# Reshaping a minibinder's interface with a restriction endonuclease

The target was a restriction endonuclease, or possibly one domain of it.

Target sequence: MHKMTKATAIPQSVKVVVWARDNHQCVICGSPAGAPVAHVVRRSQGGKGIEQNIVTLCPLCHRLYDEGPLRDRERIYVRLVTHMKAFYPDWNREDMIYRKGAISC

Starting binder sequence: NKEQEELEEALESFDAKKYRKALRKVFKKRGKEEAYNIIMRAMEAAHERIRERGGEAEMRREKRSFYEVLKEVVEEAEAQ

Folding the sequences together gives this model.
């Protein structure tokens, strides 16, 4: 398994915690159809599968965030970051990204 | 299954102490892999029933305490 694939995959331990954090609801629209499988920083951009980067979205909001117009994606991003900062006050985008060869000394 | 039902009861009663006990029991009796599946199913079932009876406000009010208990127990289990 590639290190990036492993670092960006979402463990079950993360999914359960995220779902509880988000009250089993889509963070954007409140839908009970939300699932704890959306990356705030996209997996394709190296977004880690850690609780600080994973959020609960329903299928519609998830698709809009992944594939929607830039304006909508930017508006959703701001709301997601606001949500994350309520739980993780030191949240920042750079900490969410897997960096090949990064040294954590 | 008894462990899942106990979790659901704790969630539906909004009792964080009962939830902690039920969580620890699930991990002890079933192991981590099965425990996460059981916890996910219990949350889904309990939250659906709470929502059906109009309990969303209470669920939001208690959200932080249940989240903190779950995170504590998960961290304990992952440290094993």
């Amino acid at each position: 398994m590639h290190k990036m694939t492993k670092a960006t995959a979402i463990p079950q331990s993360v999914k359960v915690v995220v779902w509880a954090r988000d009250n089993h609801q889509c963070v954007i629209c409140g839908s009970p159809a939300g699932a704890p499988v959306a990356h705030v920083v996209r997996r394709s951009q190296g977004g880690k599968g850690i609780e600080q980067n994973i959020v609960t979205l329903c299928p519609l909001c998830h698709r809009l965030y992944d594939e929607g117009p830039l304006r909508d994606r930017e508006r959703i991003y701001v709301r997601l970051v606001t949500h994350m900062k309520a739980f993780y006050p030191d949240w920042n985008r750079e900490d969410m990204i897997y960096r090949k060869g990064a040294i954590s000394c | 299954n008894k462990e899942q039902e106990e979790l659901e009861e704790a969630l539906e009663s909004f009792d964080a102490k009962k939830y902690r006990k039920a969580l620890r029991k699930v991990f002890k009796k079933r192991g981590k892999e099965e425990a996460y599946n059981i916890i996910m199913r219990a949350m889904e079932a309990a939250h659906e029933r709470i929502r059906e009876r109009g309990g969303e406000a209470e669920m939001r009010r208690e959200k932080r305490s249940f989240y903190e208990v779950l995170k504590e127990v998960v961290e304990e289990a992952e440290a094993q």

All structures and effects described here were computed, and none was measured in an experiment.

## The helical contact faces

The mutant M40V+L70Y had a strongly negative predicted effect. In the starting binder, Met40 on helix 3 lay against the target's Lys15, Val16 and Trp19, while Leu70 on helix 4 covered Val16 and Val17. The mutant could not be placed reliably on the target. Valine may have been too short or tyrosine too bulky, and the starting sequence remained the working design.

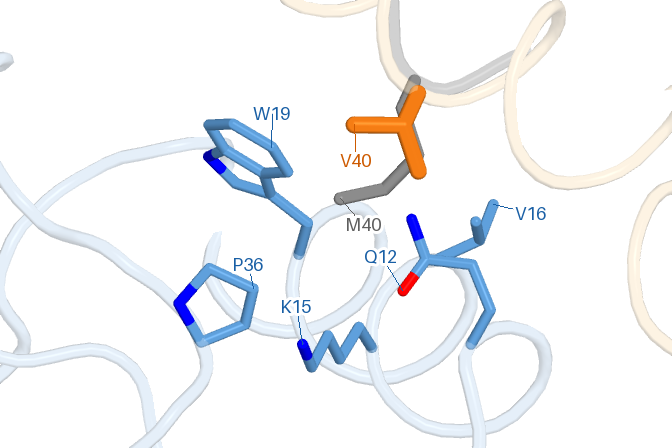
M40V is shown near the target's Lys15, Val16 and Trp19, with the old side chain gray, the new one orange and target residues blue. Here and below, any dashes link polar atoms that lie close in one sampled model; the text goes by what most predictions agree on, which may be fewer bonds.

With R64Y+Y67R, predicted affinity fell. The binder's Tyr67, on helix 4, had nestled among the target's Val17, Ala20, Arg21 and Phe87 and hydrogen-bonded to Glu51 and Tyr88. Arginine kept only Arg21 and Phe87, suggesting that a flexible chain was a poor substitute for a ring with a hydroxyl tip. Tyr64 also gave up Arg64's faint contact with the target's Ala86 and Phe87.

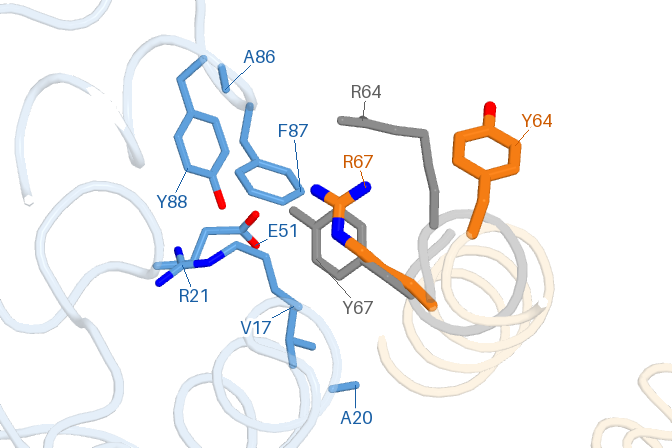
R64Y+Y67R is shown with the target's Val17, Ala20, Arg21, Glu51, Ala86, Phe87 and Tyr88.

K63R+V74I left predicted affinity about level and was not kept. On helix 4, Arg63 retained lysine's contact with the target's Asn23 and also reached Phe87. Ile74 only grazed Ser13, Val16 and Val17, whereas valine had sat firmly against Ser13 and Val17. Small gains and losses may have cancelled.

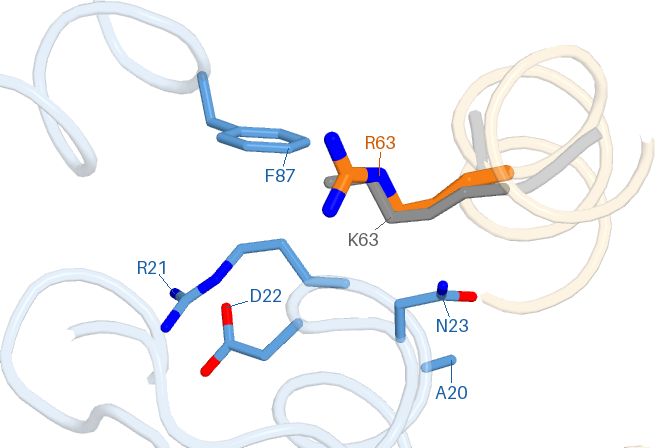
K63R is shown beside the target's Arg21, Asn23 and Phe87.

Predicted affinity fell sharply for R64L+K71Y. The binder's Lys71 had formed a salt bridge with the target's Glu51, which neutral tyrosine cannot do, while Arg64 had been peripheral. The lost charge pair is a plausible cause, but the replacements came together and the modelled complex was too uncertain to interpret.

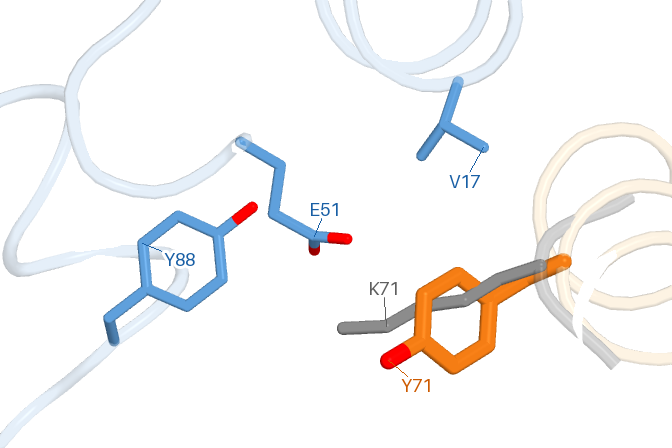
K71Y is shown near the target's Val17, Glu51 and Tyr88.

## The patch around the target's Gln12

Y36R alone had a large negative predicted effect. The binder's Tyr36, on helix 3, had spread across the target's Gln12, Ser13 and Val16, and with arginine no dependable binding arrangement emerged. A flat ring probably covered this stretch of helix better than a charged chain could.

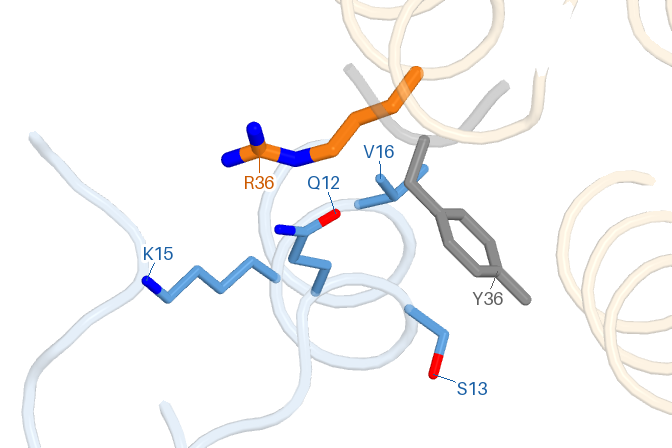
Y36R is shown against the target's Gln12, Ser13, Lys15 and Val16.

The predicted effect of N37F was neutral, so the working design kept Asn37. That residue had hydrogen-bonded to the target's Gln12, while phenylalanine found no lasting partner. The bond apparently contributed little.

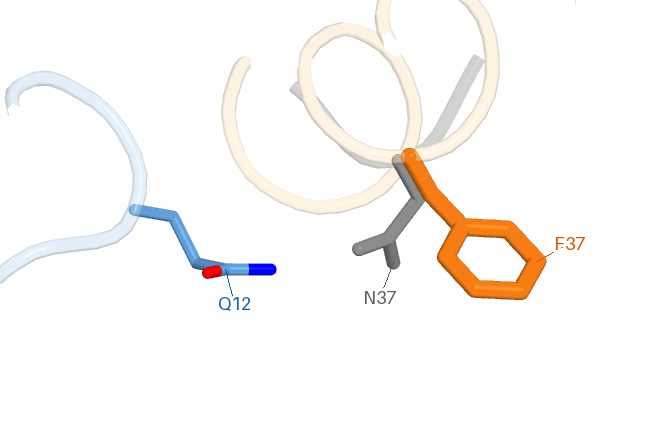
N37F is shown next to the target's Gln12.

Y36G sent predicted affinity steeply down. Glycine removed the side chain that had covered the target's Gln12, Ser13 and Val16, and the binder's placement became uncertain. Glycine can also destabilize a helix, but alongside Y36R the result suggested that the ring itself mattered.

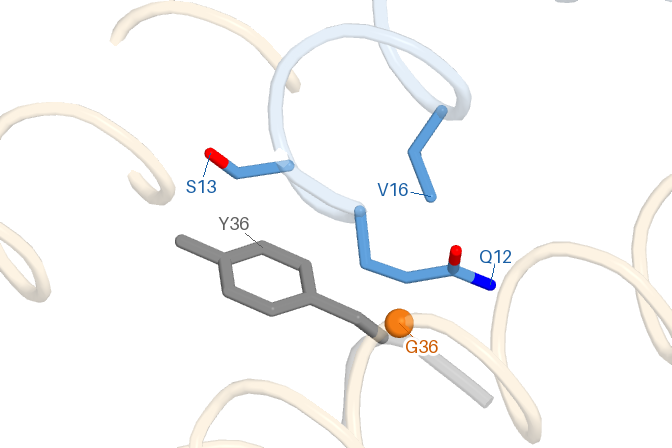
Y36G is shown with the target's Gln12, Ser13 and Val16.

## Around the target's Trp19 and His24

Predicted affinity rose with E44N+S65E, which became the working design. On the binder's helix 3, Glu44 had simply rested against the target's Trp19; asparagine kept that contact and added a hydrogen bond. The shorter side chain may have been better placed to meet the indole NH. Position 65 stayed clear of the target, though an indirect contribution from it could not be excluded.

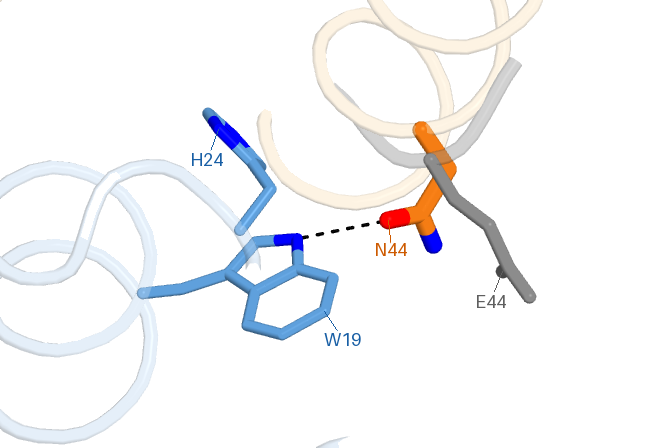
E44N is shown beside the target's Trp19 and His24.

For Y36N+N44V, the predicted effect was strongly negative. The binder's Asn36 still touched the target's Gln12 and Ser13 but no longer reached Val16, and Val44 lay against Trp19 with no polar group to bond to it. Either loss could have mattered, and a new hydrogen bond from the binder's Glu78 to the target's Ser13 did not make up the difference.

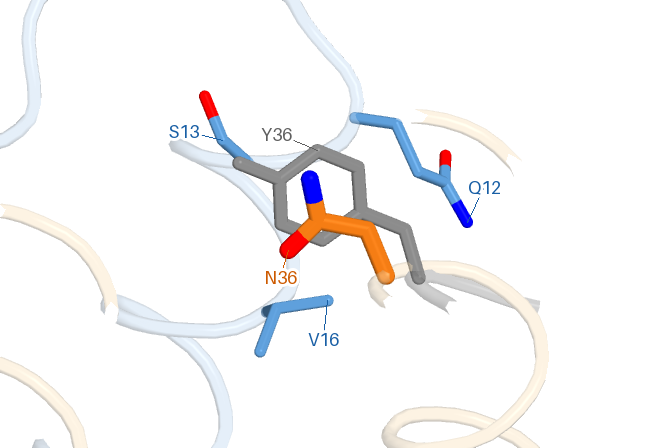
Y36N is shown with the target's Gln12, Ser13 and Val16.

H47N+R51E, both on helix 3, lowered predicted affinity. Asn47 preserved histidine's contact and hydrogen bond with the target's His24. The binder's Arg51 had brushed the loop residues His24, Gln25 and Pro32, and glutamate lost touch with them. That points tentatively to the shorter, oppositely charged side chain at 51.

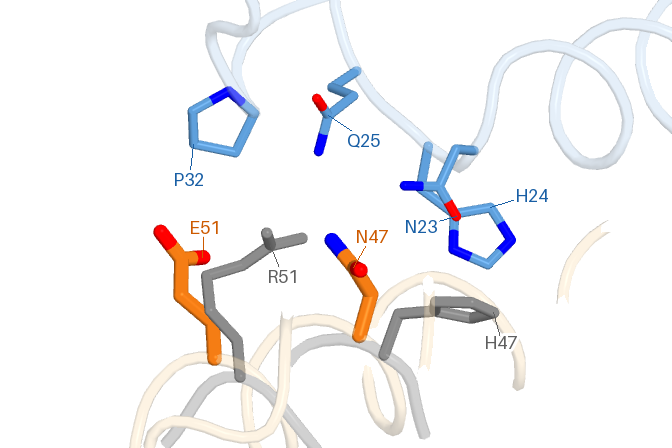
H47N+R51E is shown near the target's Asn23, His24, Gln25 and Pro32.

## Along the target's Ser13–Ala20 helix

V74W+E78W brought a large fall in predicted affinity. On the binder's helix 4, Val74 had fitted against the target's Ser13 and Val17, with Glu78 also at Ser13. The mutant gave no trustworthy complex, perhaps because two tryptophans were too bulky for this close approach.

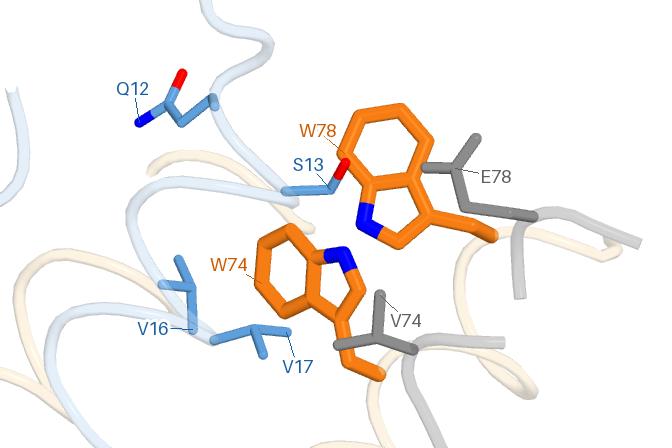
V74W+E78W is shown against the target's Gln12, Ser13, Val16 and Val17.

The predicted effect of Y36Q+M59L was also heavily negative, and the binding geometry was left unresolved. The binder's Met59 had only skimmed the target's Asn23. Given the earlier single replacements at 36, removing the ring from Gln12, Ser13 and Val16 was the likelier cause.

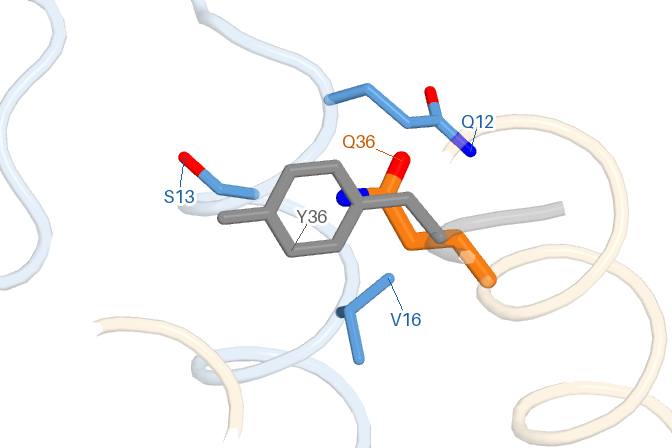
Y36Q is shown near the target's Gln12, Ser13 and Val16.

## The central patch and its polar rim

H47S had a positive predicted effect and was carried into the working design. Serine still touched the target's His24, although histidine's hydrogen bond was gone. Elsewhere, the binder's Met43 gained contact with the target's Ala20, Leu70 with Val17, and Arg64 bonded to the backbone of Ala86. A smaller residue at the rim may have let the helices settle more snugly.

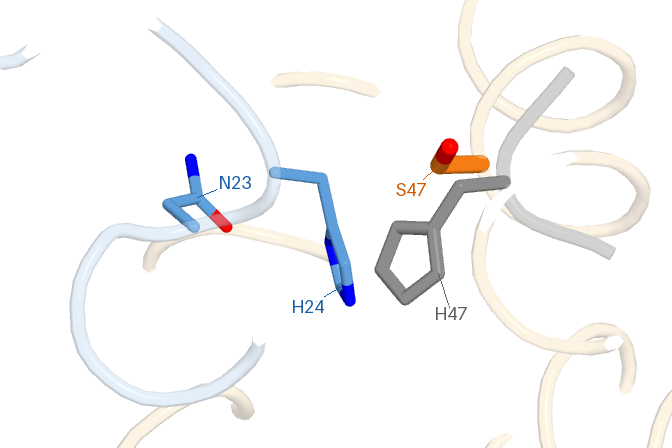
H47S is shown beside the target's Asn23 and His24.

Predicted affinity dropped far with Y67W+L70F. The binder's Trp67 kept tyrosine's packing partners but lost the hydrogen bonds to the target's Glu51 and Tyr88. Phe70 added Ala20 to leucine's contacts with Val16 and Val17, yet the binder's Tyr36, Met43 and Arg64 each lost a partner. The missing hydroxyl, crowding by larger rings, or both could explain the fall.

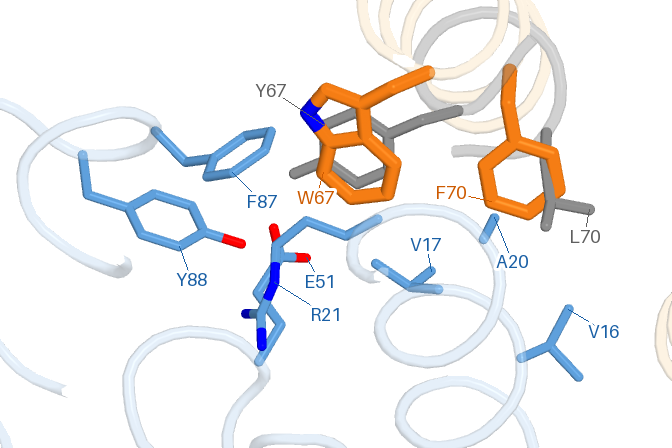
Y67W+L70F is shown with the target's Val16, Val17, Ala20, Arg21, Glu51, Phe87 and Tyr88.

R30E+N44T raised predicted affinity and became the working design. Thr44 kept the hydrogen bond to the target's Trp19 without asparagine's packing against it. Position 30, in a binder loop, made no consistent contact before or after. The contacts did not explain the gain, and neither replacement could be credited alone.

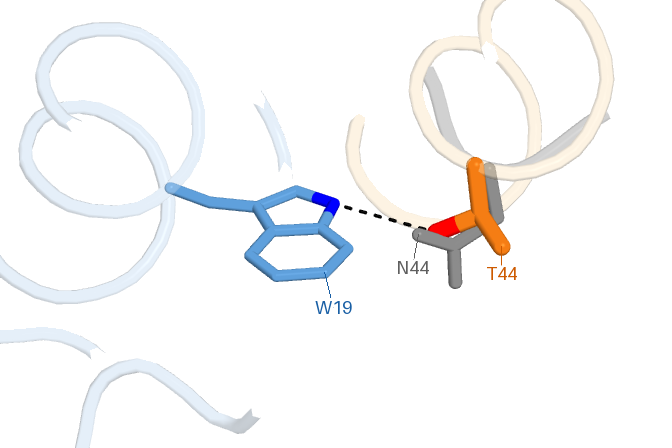
N44T is shown next to the target's Trp19.

The mutant K63L+L70M had a negative predicted effect. The binder's Leu63 still met the target's Asn23, and Met70 extended leucine's coverage from Val16 to Val17 and Ala20. However, hydrogen bonds vanished between the binder's Thr44 and the target's Trp19, and from the binder's Arg51 to Gln25 and the His24 backbone. The changes on helix 4 may have shifted how helix 3 sat.

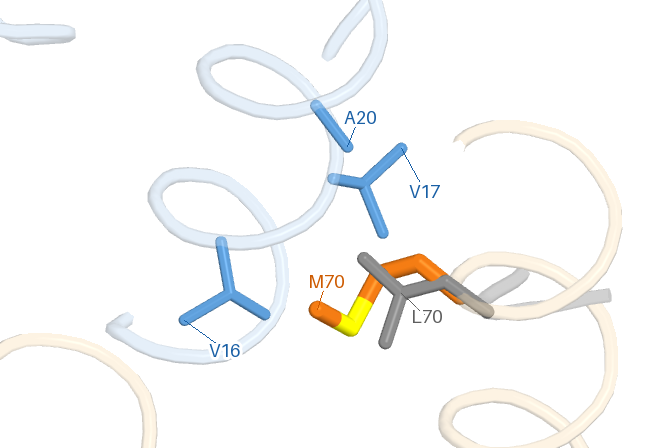
L70M is shown against the target's Val16, Val17 and Ala20.

Predicted affinity fell with M43D. From helix 3, the binder's Met43 had filled the space bounded by the target's Val16, Trp19, Ala20 and His24. Aspartate lost Val16 and scarcely reached the rest. A short, charged side chain probably suited this largely nonpolar spot poorly, since burying a carboxylate costs it favorable contact with water.

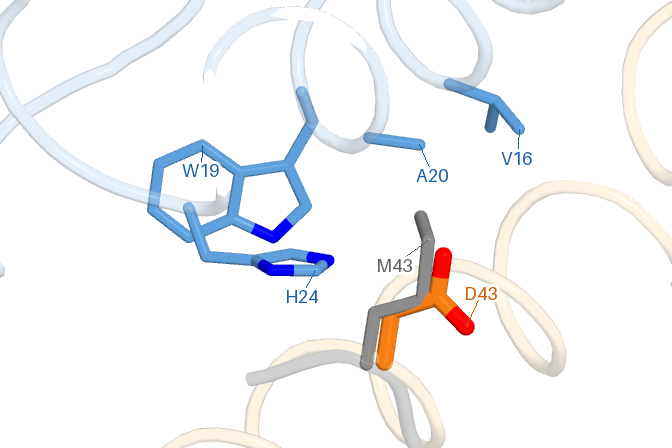
M43D is shown among the target's Val16, Trp19, Ala20 and His24.

## The flanks at the target's Gln12 and Phe87

Y36S+R64N had a large negative predicted effect. The binder's Ser36 retained only the target's Gln12, leaving Ser13 and Val16, and Asn64 held Phe87 more loosely than arginine had. New contacts from the binder's Glu33 and Glu78 did not compensate. As with the other replacements at 36, the missing ring was the likely main cause.

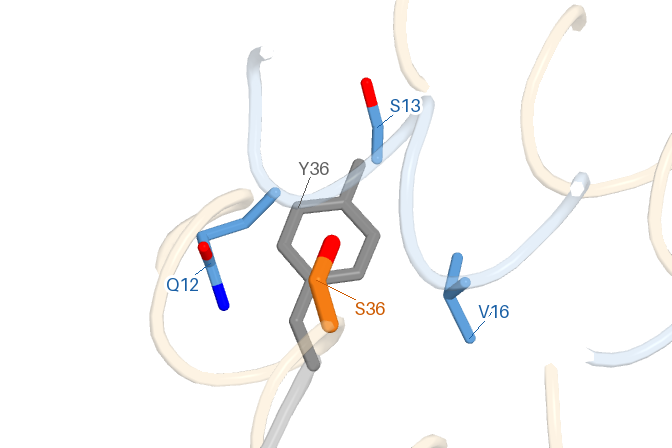
Y36S is shown with the target's Gln12, Ser13 and Val16.

With R60E+Y67Q, predicted affinity went down. Binder position 60 stayed at the fringe of the target's Asn23. Gln67 hydrogen-bonded to the target's Ala20 backbone but gave up tyrosine's packing with Val17, Arg21 and Phe87 and its bonds to Glu51 and Tyr88. Those losses probably outweighed the scattered contacts gained elsewhere.

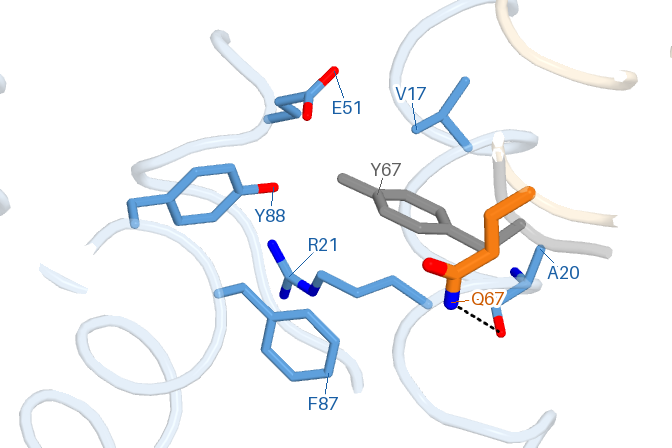
Y67Q is shown with the target's Val17, Ala20, Arg21, Glu51, Phe87 and Tyr88.

## What this target wants from a binder

The best design was the R30E+N44T mutant, which differed from the start by R30E+E44T+H47S+S65E. Its predicted affinity was far higher, and its interface was modelled with confidence.

Final binder sequence: NKEQEELEEALESFDAKKYRKALRKVFKKEGKEEAYNIIMRAMTAASERIRERGGEAEMRREKREFYEVLKEVVEEAEAQ

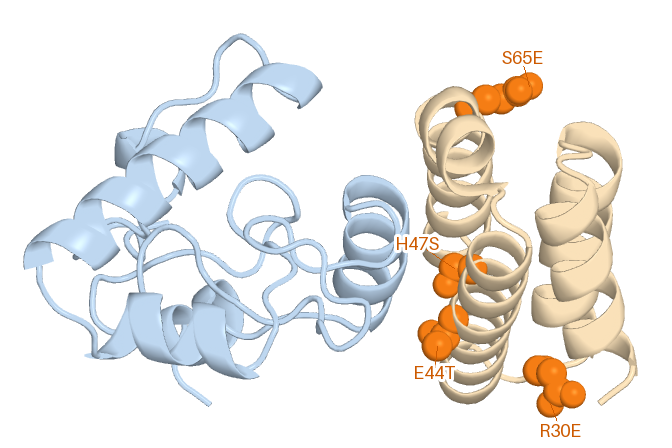
The final complex is shown with the target pale blue, the binder pale orange and the side chains that differ from the start as orange spheres.

The predictions favor keeping the binder's Tyr36 over the target's Gln12, Ser13 and Val16, and a long nonpolar residue such as Met43 between Val16 and Trp19. They also favor Tyr67, whose ring packs while its hydroxyl reaches the target's Glu51 and Tyr88. Met40, Leu70, Val74 and the Lys71 salt bridge complete the binder's contact face, although these positions, like 67, were changed only in paired replacements.

At the binder's rim, the predictions favor a short hydrogen-bonding residue at 44 facing the target's Trp19, a small one at 47 beside His24, and arginine at 51 to reach the His24–Gln25 loop. They argue against losing the ring at 36, placing an acid at 43, or adding bulk at 70, 74 and 78, where every mutant carrying a new aromatic side chain had much lower predicted affinity.